Student: The target is a flavodoxin from Chloroflexota: MSQRILITYASRAGSTAEVAAAIGDALGARGFTVDTKPVAENQPVDGYQAVLIGSAVRMGQWLPEAVDYIKNHQQALNRVPVALFTVHMNNVGDDEESEKNRNTYMDAVRPLINPVGEAFFAGKMDFSRLSFLDRLTAKLVKAPEQDLRDWGRIRAWAEEIEPMLGPIK
The starting minibinder is: ERRRIREDEKEWREIARAVREKYRELAREGDLDREDAFQLGFLFKILFELEKNGGQIPNFDYRDAFFFLN

Structure prediction before any mutation:
């Protein structure tokens, strides 16, 4: 009888995990039962009326573990509404070139599923959460430690896609 | 400005040492996977350009250096 929403995500420094949690809280406040789980748990799609899948960006692409989750569950995902969210660093421009650039982050995903909604959110640079090589890279290219996440926009997107996720029971 | 350039040179030389040592560690242990190899290649390329151009750290649009965002 319980129909649920799954939010599953790939995150390496925690920023995407926190965005996923905020989306889950917003949908829960609207009456959904929401399970939020990392892709590493390989949660089955069965029993969920809709799935949200999120990923950070690394080397200009969705994380391979998120792409692998979609591949592993492709048939089941194509039977339910799927929404996608991407957490990038600071590619926040509103111009056509920035939008086209952001859309390339999902190149590996697009042939696999046809989502009902997509969102792109800025992320957080937290040096304490980075691997050794990631810290050296950030220092060398002068990337600032900063949090660009817009929680209002994240909540607004959850509200925007909610009608596409099926009925609340 | 000149003080910032000298401080940047000291910093990138320290980074160069750390990158070289990390490469040796990963190579010795057989732990060098494809992502690390690509990231080290990127780091070596930038450090080579710094050495060639007198030690100035380039002004990057770090959207192109996505190796550390998660």
């Amino acid at each position: 009888m319980s129909q649920r929403i799954l939010i599953t995500y790939a995150s390496r420094a925690g920023s995407t995990a926190e965005v996923a949690a905020a989306i889950g809280d917003a949908l829960g406040a609207r009456g959904f039962t929401v399970d939020t789980k990392p892709v590493a748990e390989n949660q089955p799609v069965d029993g969920y009326q809709a799935v949200l899948i999120g990923s950070a960006v690394r080397m200009g692409q969705w994380l391979p573990e998120a792409v692998d989750y979609i591949k592993n569950h492709q048939q089941a995902l194509n039977r339910v509404p799927v929404a996608l969210f991407t957490v990038h660093m600071n590619n926040v421009g509103d111009d056509e070139e920035s939008e086209k650039n952001r859309n390339t982050y999902m190149d590996a995903v697009r042939p696999l599923i046809n989502p009902v909604g997509e969102a792109f959110f800025a992320g957080k640079m937290d040096f304490s959460r980075l691997s050794f090589l990631d810290r050296l890279t950030a220092k060398l290219v002068k990337a600032p430690e900063q949090d660009l996440r817009d929680w209002g926009r994240i909540r607004a997107w959850a509200e925007e896609i909610e009608p596409m996720l099926g009925p609340i029971k | 400005e000149r003080r910032r350039i000298r401080e940047d040179e000291k910093e990138w030389r320290e980074i160069a040492r750390a990158v070289r040592e990390k490469y040796r560690e990963l190579a010795r242990e057989g732990d060098l996977d494809r992502e690390d190899a690509f990231q080290l290649g990127f780091l070596f390329k930038i450090l080579f350009e710094l050495e060639k151009n007198g030690g100035q750290i380039p002004n990057f649009d770090y959207r192109d250096a996505f190796f550390f965002l998660n």
How does it sit?

Tutor: All the structures and outcomes here are computed, not measured. The binder's first two helices lie against the target helix running from F132 to V141. Binder I15, F42, L43, I46 and L47 cover its nonpolar side, while Q39 hydrogen-bonds to target D134 and T137. The binder's third helix meets the target loop carrying R58 and M59. This design is our first baseline.

Student: Gain, loss or no change from L26F with F42P?

Tutor: A large predicted loss, with no reliable placement of the binder. L26 only grazes target L133, but F42 rests against target T137 and V141. Proline removes that ring and tends to break helices, so it is the likelier cause, though the changes aren't separated.

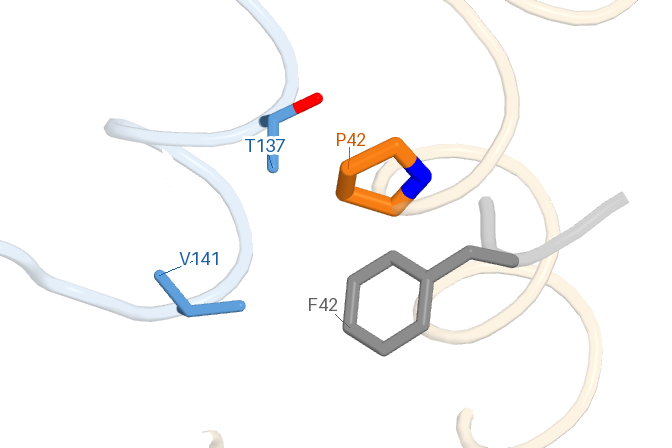
F42P near target T137 and V141, with the variant overlaid on the earlier pose; old side chains are gray, new ones orange and target residues blue. Only one of the repeated predictions is pictured each time, with dashes for its possible hydrogen bonds; the discussion ignores those that don't recur across predictions.

Student: Is E11I with I15M deleterious to binding?

Tutor: Yes, it is predicted to be. Isoleucine cannot keep E11's salt bridge to target K142. In the first helix, M15 still reaches target K139 and L140 but lets go of L136, as does binder A18. Either change could be responsible.

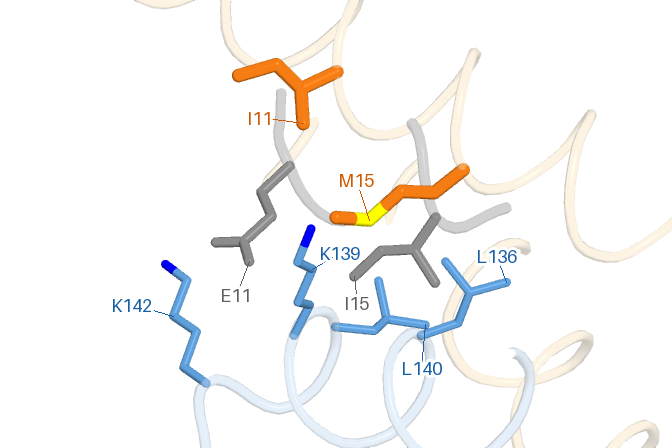
I15M and E11I beside target L136, K139, L140 and K142.

Student: I'm thinking about Q39K with F67Y. Worth it?

Tutor: Probably not; binding is predicted to fall. K39 forms a salt bridge with target D134, but gives up glutamine's hydrogen bonds and brings positive charge close to target R58. That may outweigh Y67's new hydrogen bonds to the backbone of target M59.

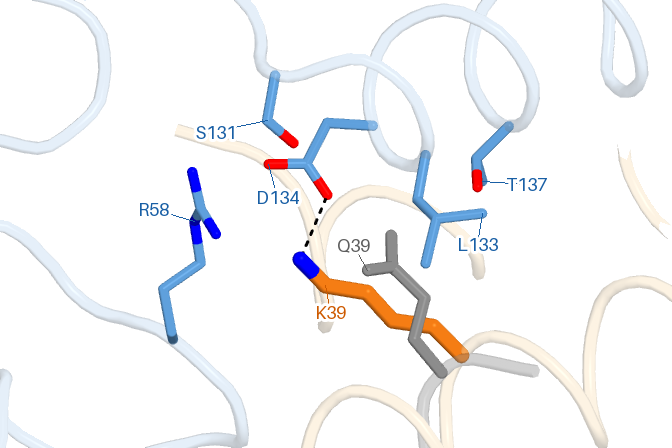
Q39K among target R58, L133, D134 and T137.

Student: Is the A18W and D36E variant predicted to be the better binder?

Tutor: No, far worse, and the model cannot dock it convincingly. In the baseline, A18 touches target L136 and D36 touches target L133. Tryptophan may be too bulky for alanine's place, but there is no dependable structure to confirm that.

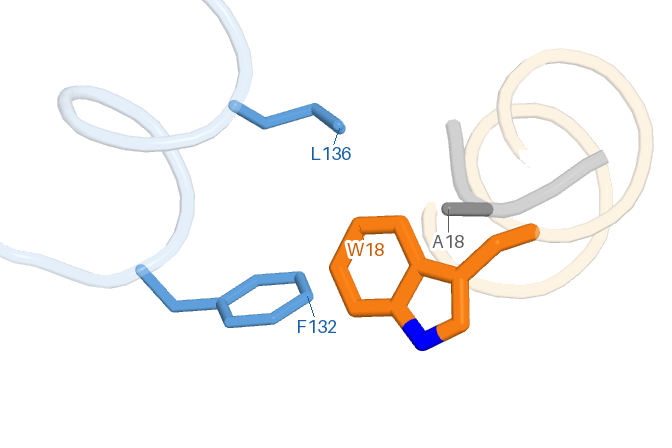
A18W next to target F132 and L136.

Student: Gain, loss or no change from L69I with N70Q?

Tutor: A predicted gain, and this becomes the baseline. Both tail residues previously only skimmed the target. Now I69 nestles among target M125, D134, T137 and A138, while Q70 lies against target R12, R58 and L63 and makes a backbone hydrogen bond to D134. Binder D36 also gains a salt bridge to target R58. A better-seated tail plausibly explains the gain, which belongs to the pair.

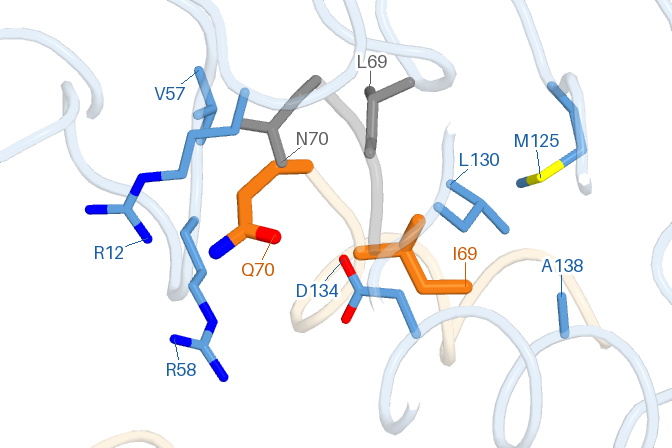
L69I and N70Q with target R12, R58, M125, D134 and A138.

Student: Does I15Y with F60L harm binding?

Tutor: Yes, according to the prediction. Y15 keeps target K139 and L140 but loses L136, just as methionine did. L60, in a binder loop, still meets target V141, though with a smaller side chain. Binder D36's bridge to target R58 also disappears.

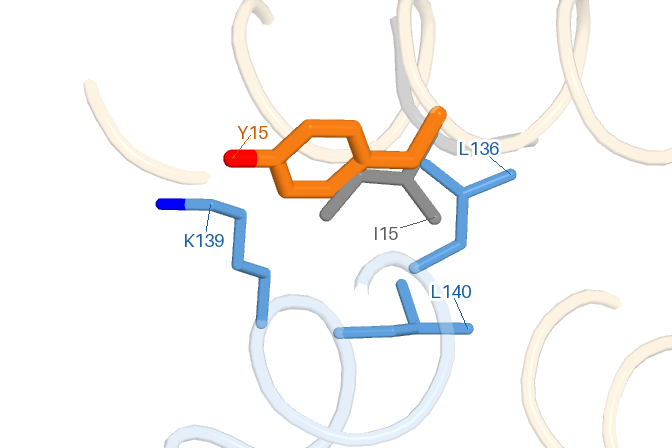
I15Y alongside target L136, K139 and L140.

Student: Would V19L with Q39L be worth it?

Tutor: Probably not; a steep fall in binding is predicted. Position 19 stays at the edge of the interface. Baseline Q39 hydrogen-bonds to target R58, D134 and T137, whereas leucine only leans on L133 and T137. Leaving those polar groups without their partner is the likely cost.

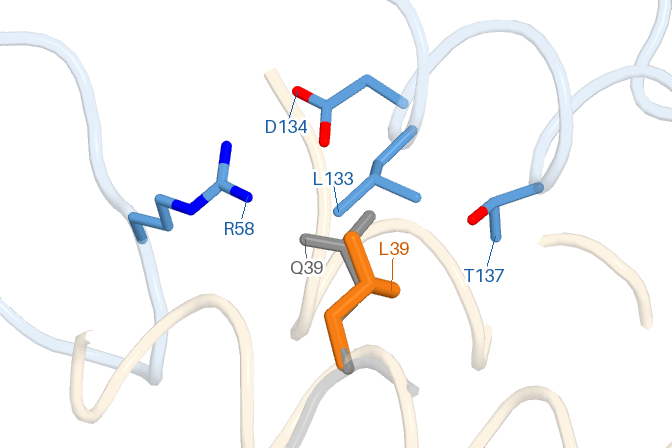
Q39L facing target R58, L133, D134 and T137.

Student: Is the I69R and Q70R variant predicted to bind better?

Tutor: No, far worse. The binder shifts, R69 merely brushes target M59, and R70 finds no lasting partner. Binder Q39 also loses its hydrogen bond to target D134. Two positive side chains probably suit neither the largely nonpolar site around I69 nor the neighbourhood of target R12 and R58.

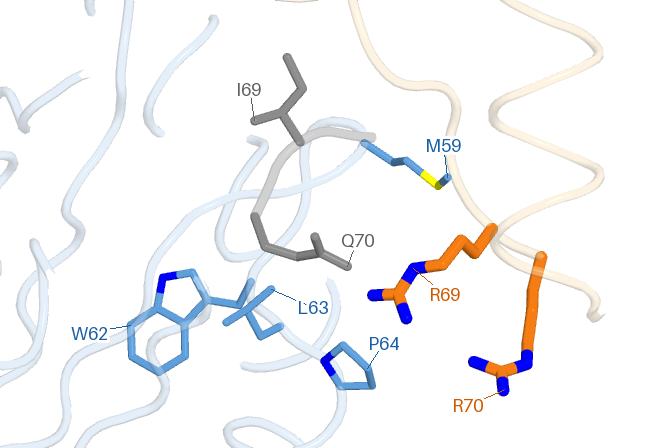
I69R and Q70R near target M59, W62, L63 and P64, with the old binder overlaid on the new pose.

Student: Gain, loss or no change from E11Y with Q70F?

Tutor: A predicted loss. E11 has little contact in this baseline, and Y11 adds some, lying along target K139 and K142 and hydrogen-bonding to the K139 backbone. But F70 leaves target R12 and R58 for M125 and L130, and binder D36 and F68 lose their bonds to R58. The displaced tail may cost more than the new contacts return.

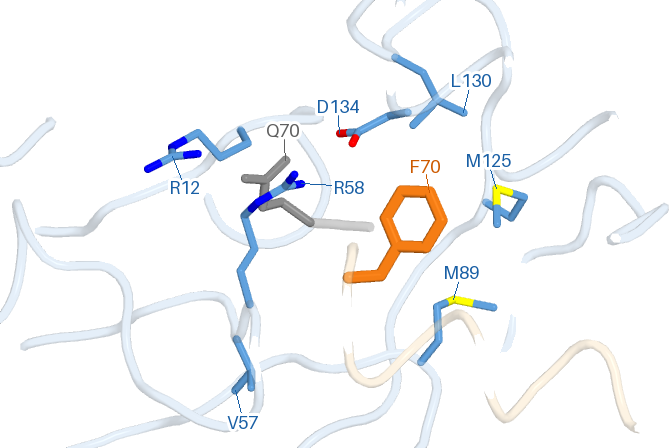
Q70F with target R12, R58, M125 and L130.

Student: Is I15T with K22L deleterious?

Tutor: Yes, the prediction says so. L22 meets target F132 and L133, as lysine did. The smaller, more polar T15 retains only target L140, losing L136 and K139, so the contacts point toward position 15.

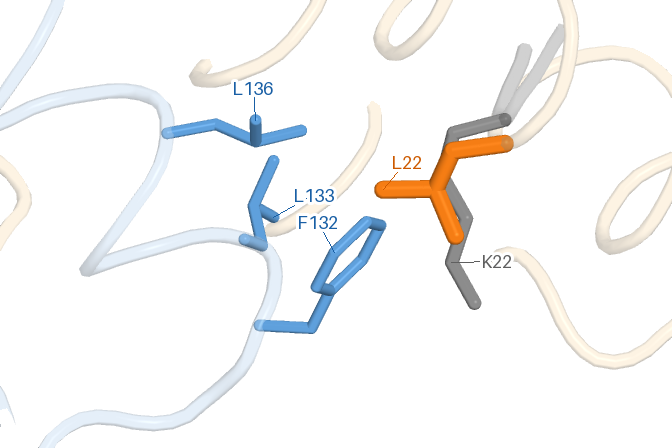
K22L against target F132, L133 and L136.

Student: What about F66H with F68Y? Worth it?

Tutor: Probably not; weaker binding is expected. In the third helix, baseline F66 spans target M89, N90, M125 and A143. Histidine gains a hydrogen bond to N90 but loses M125 and A143. Y68 keeps phenylalanine's contacts with target R58 and M59, while binder Q70 slips off target R12 and R58. Reduced nonpolar contact and a loosened tail could both contribute.

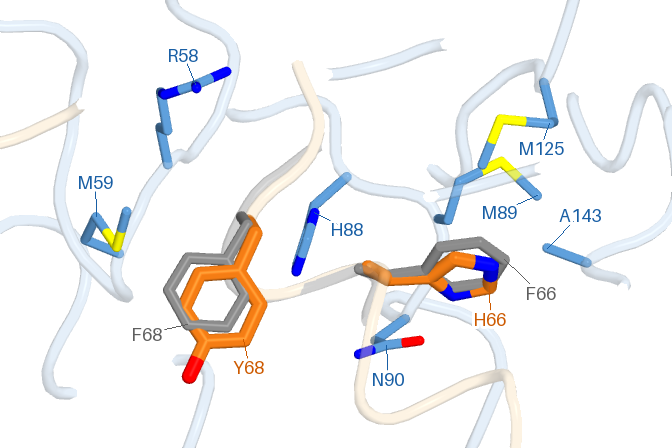
F66H and F68Y with target R58, M59, M89, N90, M125 and A143.

Student: Is the A18L and F66Y variant predicted to be the better binder?

Tutor: Yes, predicted better, so it is the new baseline. L18 keeps alanine's contact with target L136 and also reaches F132. Y66 stays against target M89, N90 and M125, though no longer A143. Leucine's extra nonpolar contact is a plausible reason, but neither change appears alone.

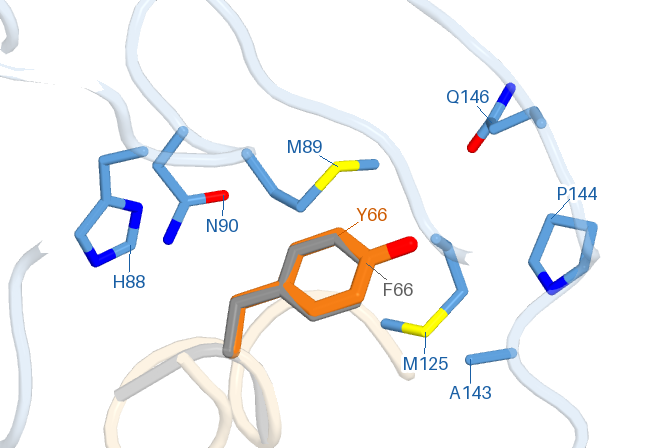
F66Y near target M89, N90, M125 and A143.

Student: Gain, loss or no change from Y66Q with I69V?

Tutor: A predicted loss. The binder repositions: Q66 abandons target M89, N90 and M125 for M59, and V69 leaves isoleucine's site for target R12, R58 and L63. Binder D36's salt bridge goes too. The ring and the larger branched side chain may together hold this end in place.

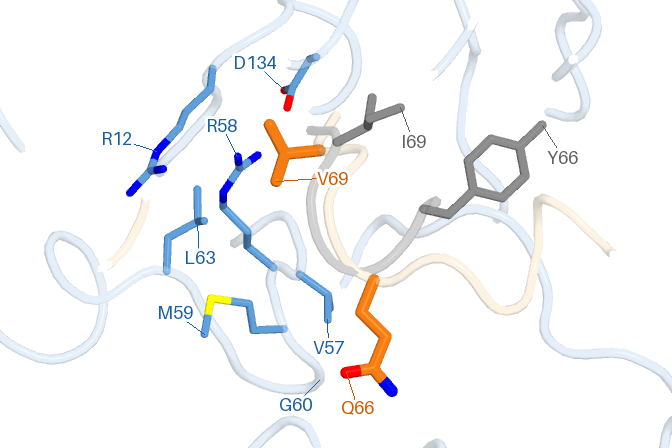
I69V and Y66Q near target R12, R58, M59 and L63, with the old binder overlaid on the new pose.

Student: Does L47K with A65Q hurt binding?

Tutor: Yes, severely in the prediction, which yields no trustworthy arrangement. Baseline L47 touches target L140, and A65 touches target V141. Both changes put long polar side chains at nonpolar contacts, where burying them is probably costly.

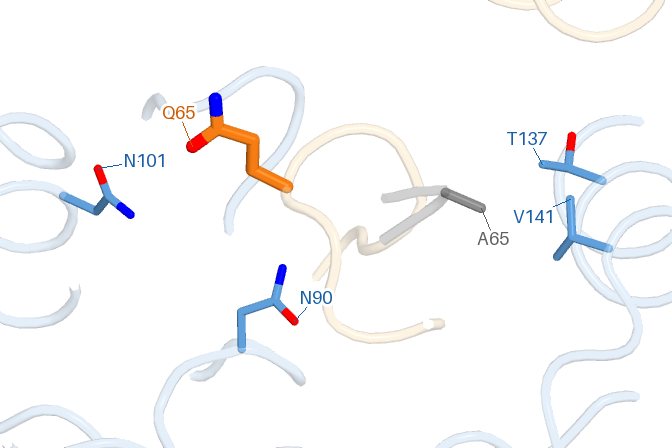
A65Q near target T137 and V141, with the variant overlaid on the earlier pose.

Student: I'm considering E35R with F67Y. Worth it?

Tutor: Probably not; predicted binding drops sharply. Both residues keep their contacts with target M59, so the direct contacts don't explain it. Elsewhere, binder D36, I15 and F68 lose target R58, L136 and M59, respectively. Reversing a charge near the target's arginines might contribute.

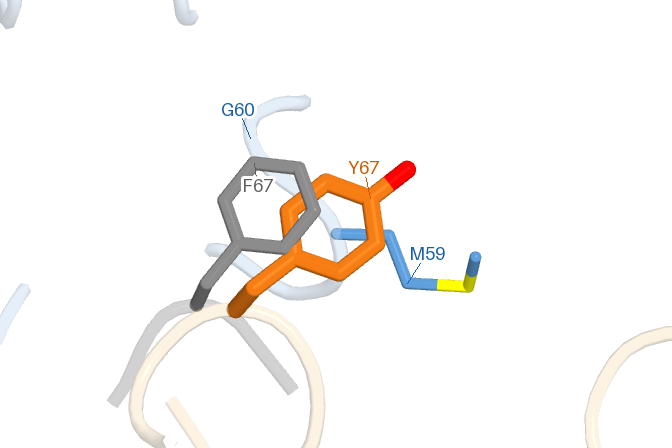
F67Y beside target M59 and G60.

Student: Is the Q39K and I69L variant predicted to bind better?

Tutor: No, far worse. L69 touches the same target residues as isoleucine. K39 again trades hydrogen bonds for a salt bridge to target D134 and sits close to target R58, while binder D36 and Q70 both lose R58. Lysine is the stronger suspect, although it is never tried alone.

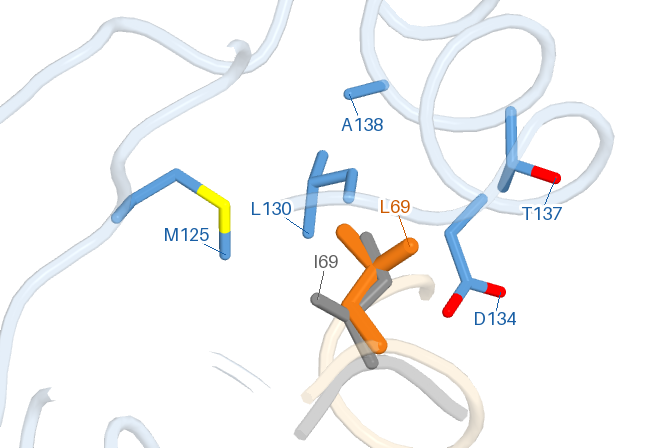
I69L among target M125, D134, T137 and A138.

Student: Gain, loss or no change from I15W with A65Q?

Tutor: A large predicted loss, with no credible bound structure. Tryptophan may fit poorly where I15 meets target L136, K139 and L140. However, A65Q, beside target V141, also appeared in another design that could not be placed, so it might suffice.

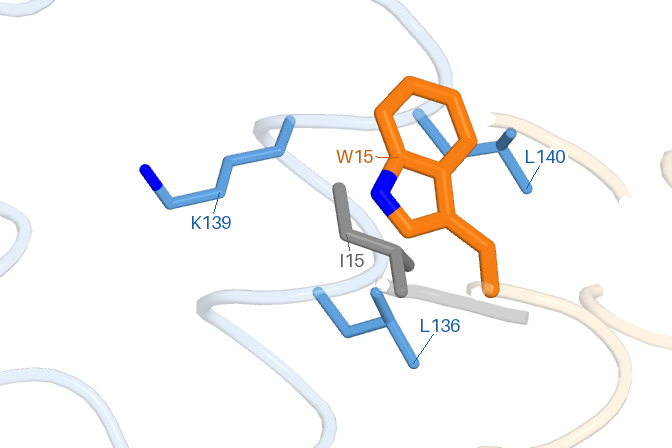
I15W by target L136, K139 and L140.

Student: Which design comes out best overall?

Tutor: The one carrying A18L, F66Y, L69I and N70Q. It is predicted to bind far better than the start, with a confidently modelled interface.
Its sequence is: ERRRIREDEKEWREIARLVREKYRELAREGDLDREDAFQLGFLFKILFELEKNGGQIPNFDYRDAYFFIQ

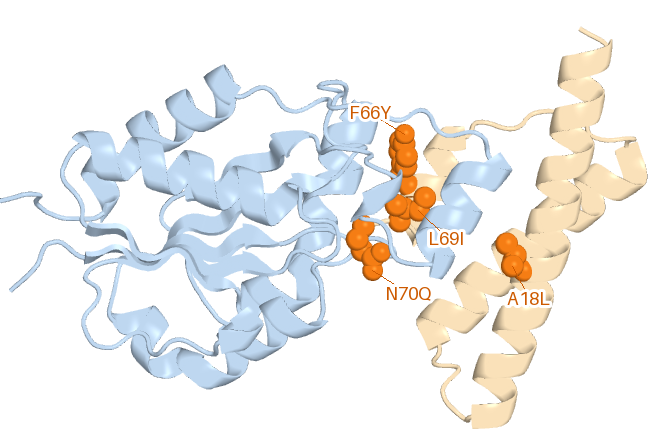
The final complex, with the target pale blue, the binder pale orange and side chains that differ from the start as orange spheres.

Student: So what does this target want from a binder?

Tutor: The predictions favor nonpolar cover for its F132 to V141 helix: binder I15 and L18 at target L136, L43, I46, L47 and L50 around L140, and F42, F60, Y62 and A65 around V141. They favor a neutral hydrogen-bonding glutamine at binder 39, between target R58, D134 and T137, with acidic D36 nearby. At the binder's far end, they favor a large aromatic ring at 66 against target M89 and M125, backbone bonds from F67 and F68 to target M59 and R58, isoleucine at 69 and glutamine at 70.

Since the changes come in pairs, individual blame is inferred. Still, the predictions argue against replacing I15 or Q39, proline at 42, tryptophan at 18, long polar side chains at 47 and 65, and added positive charge near target R12 and R58.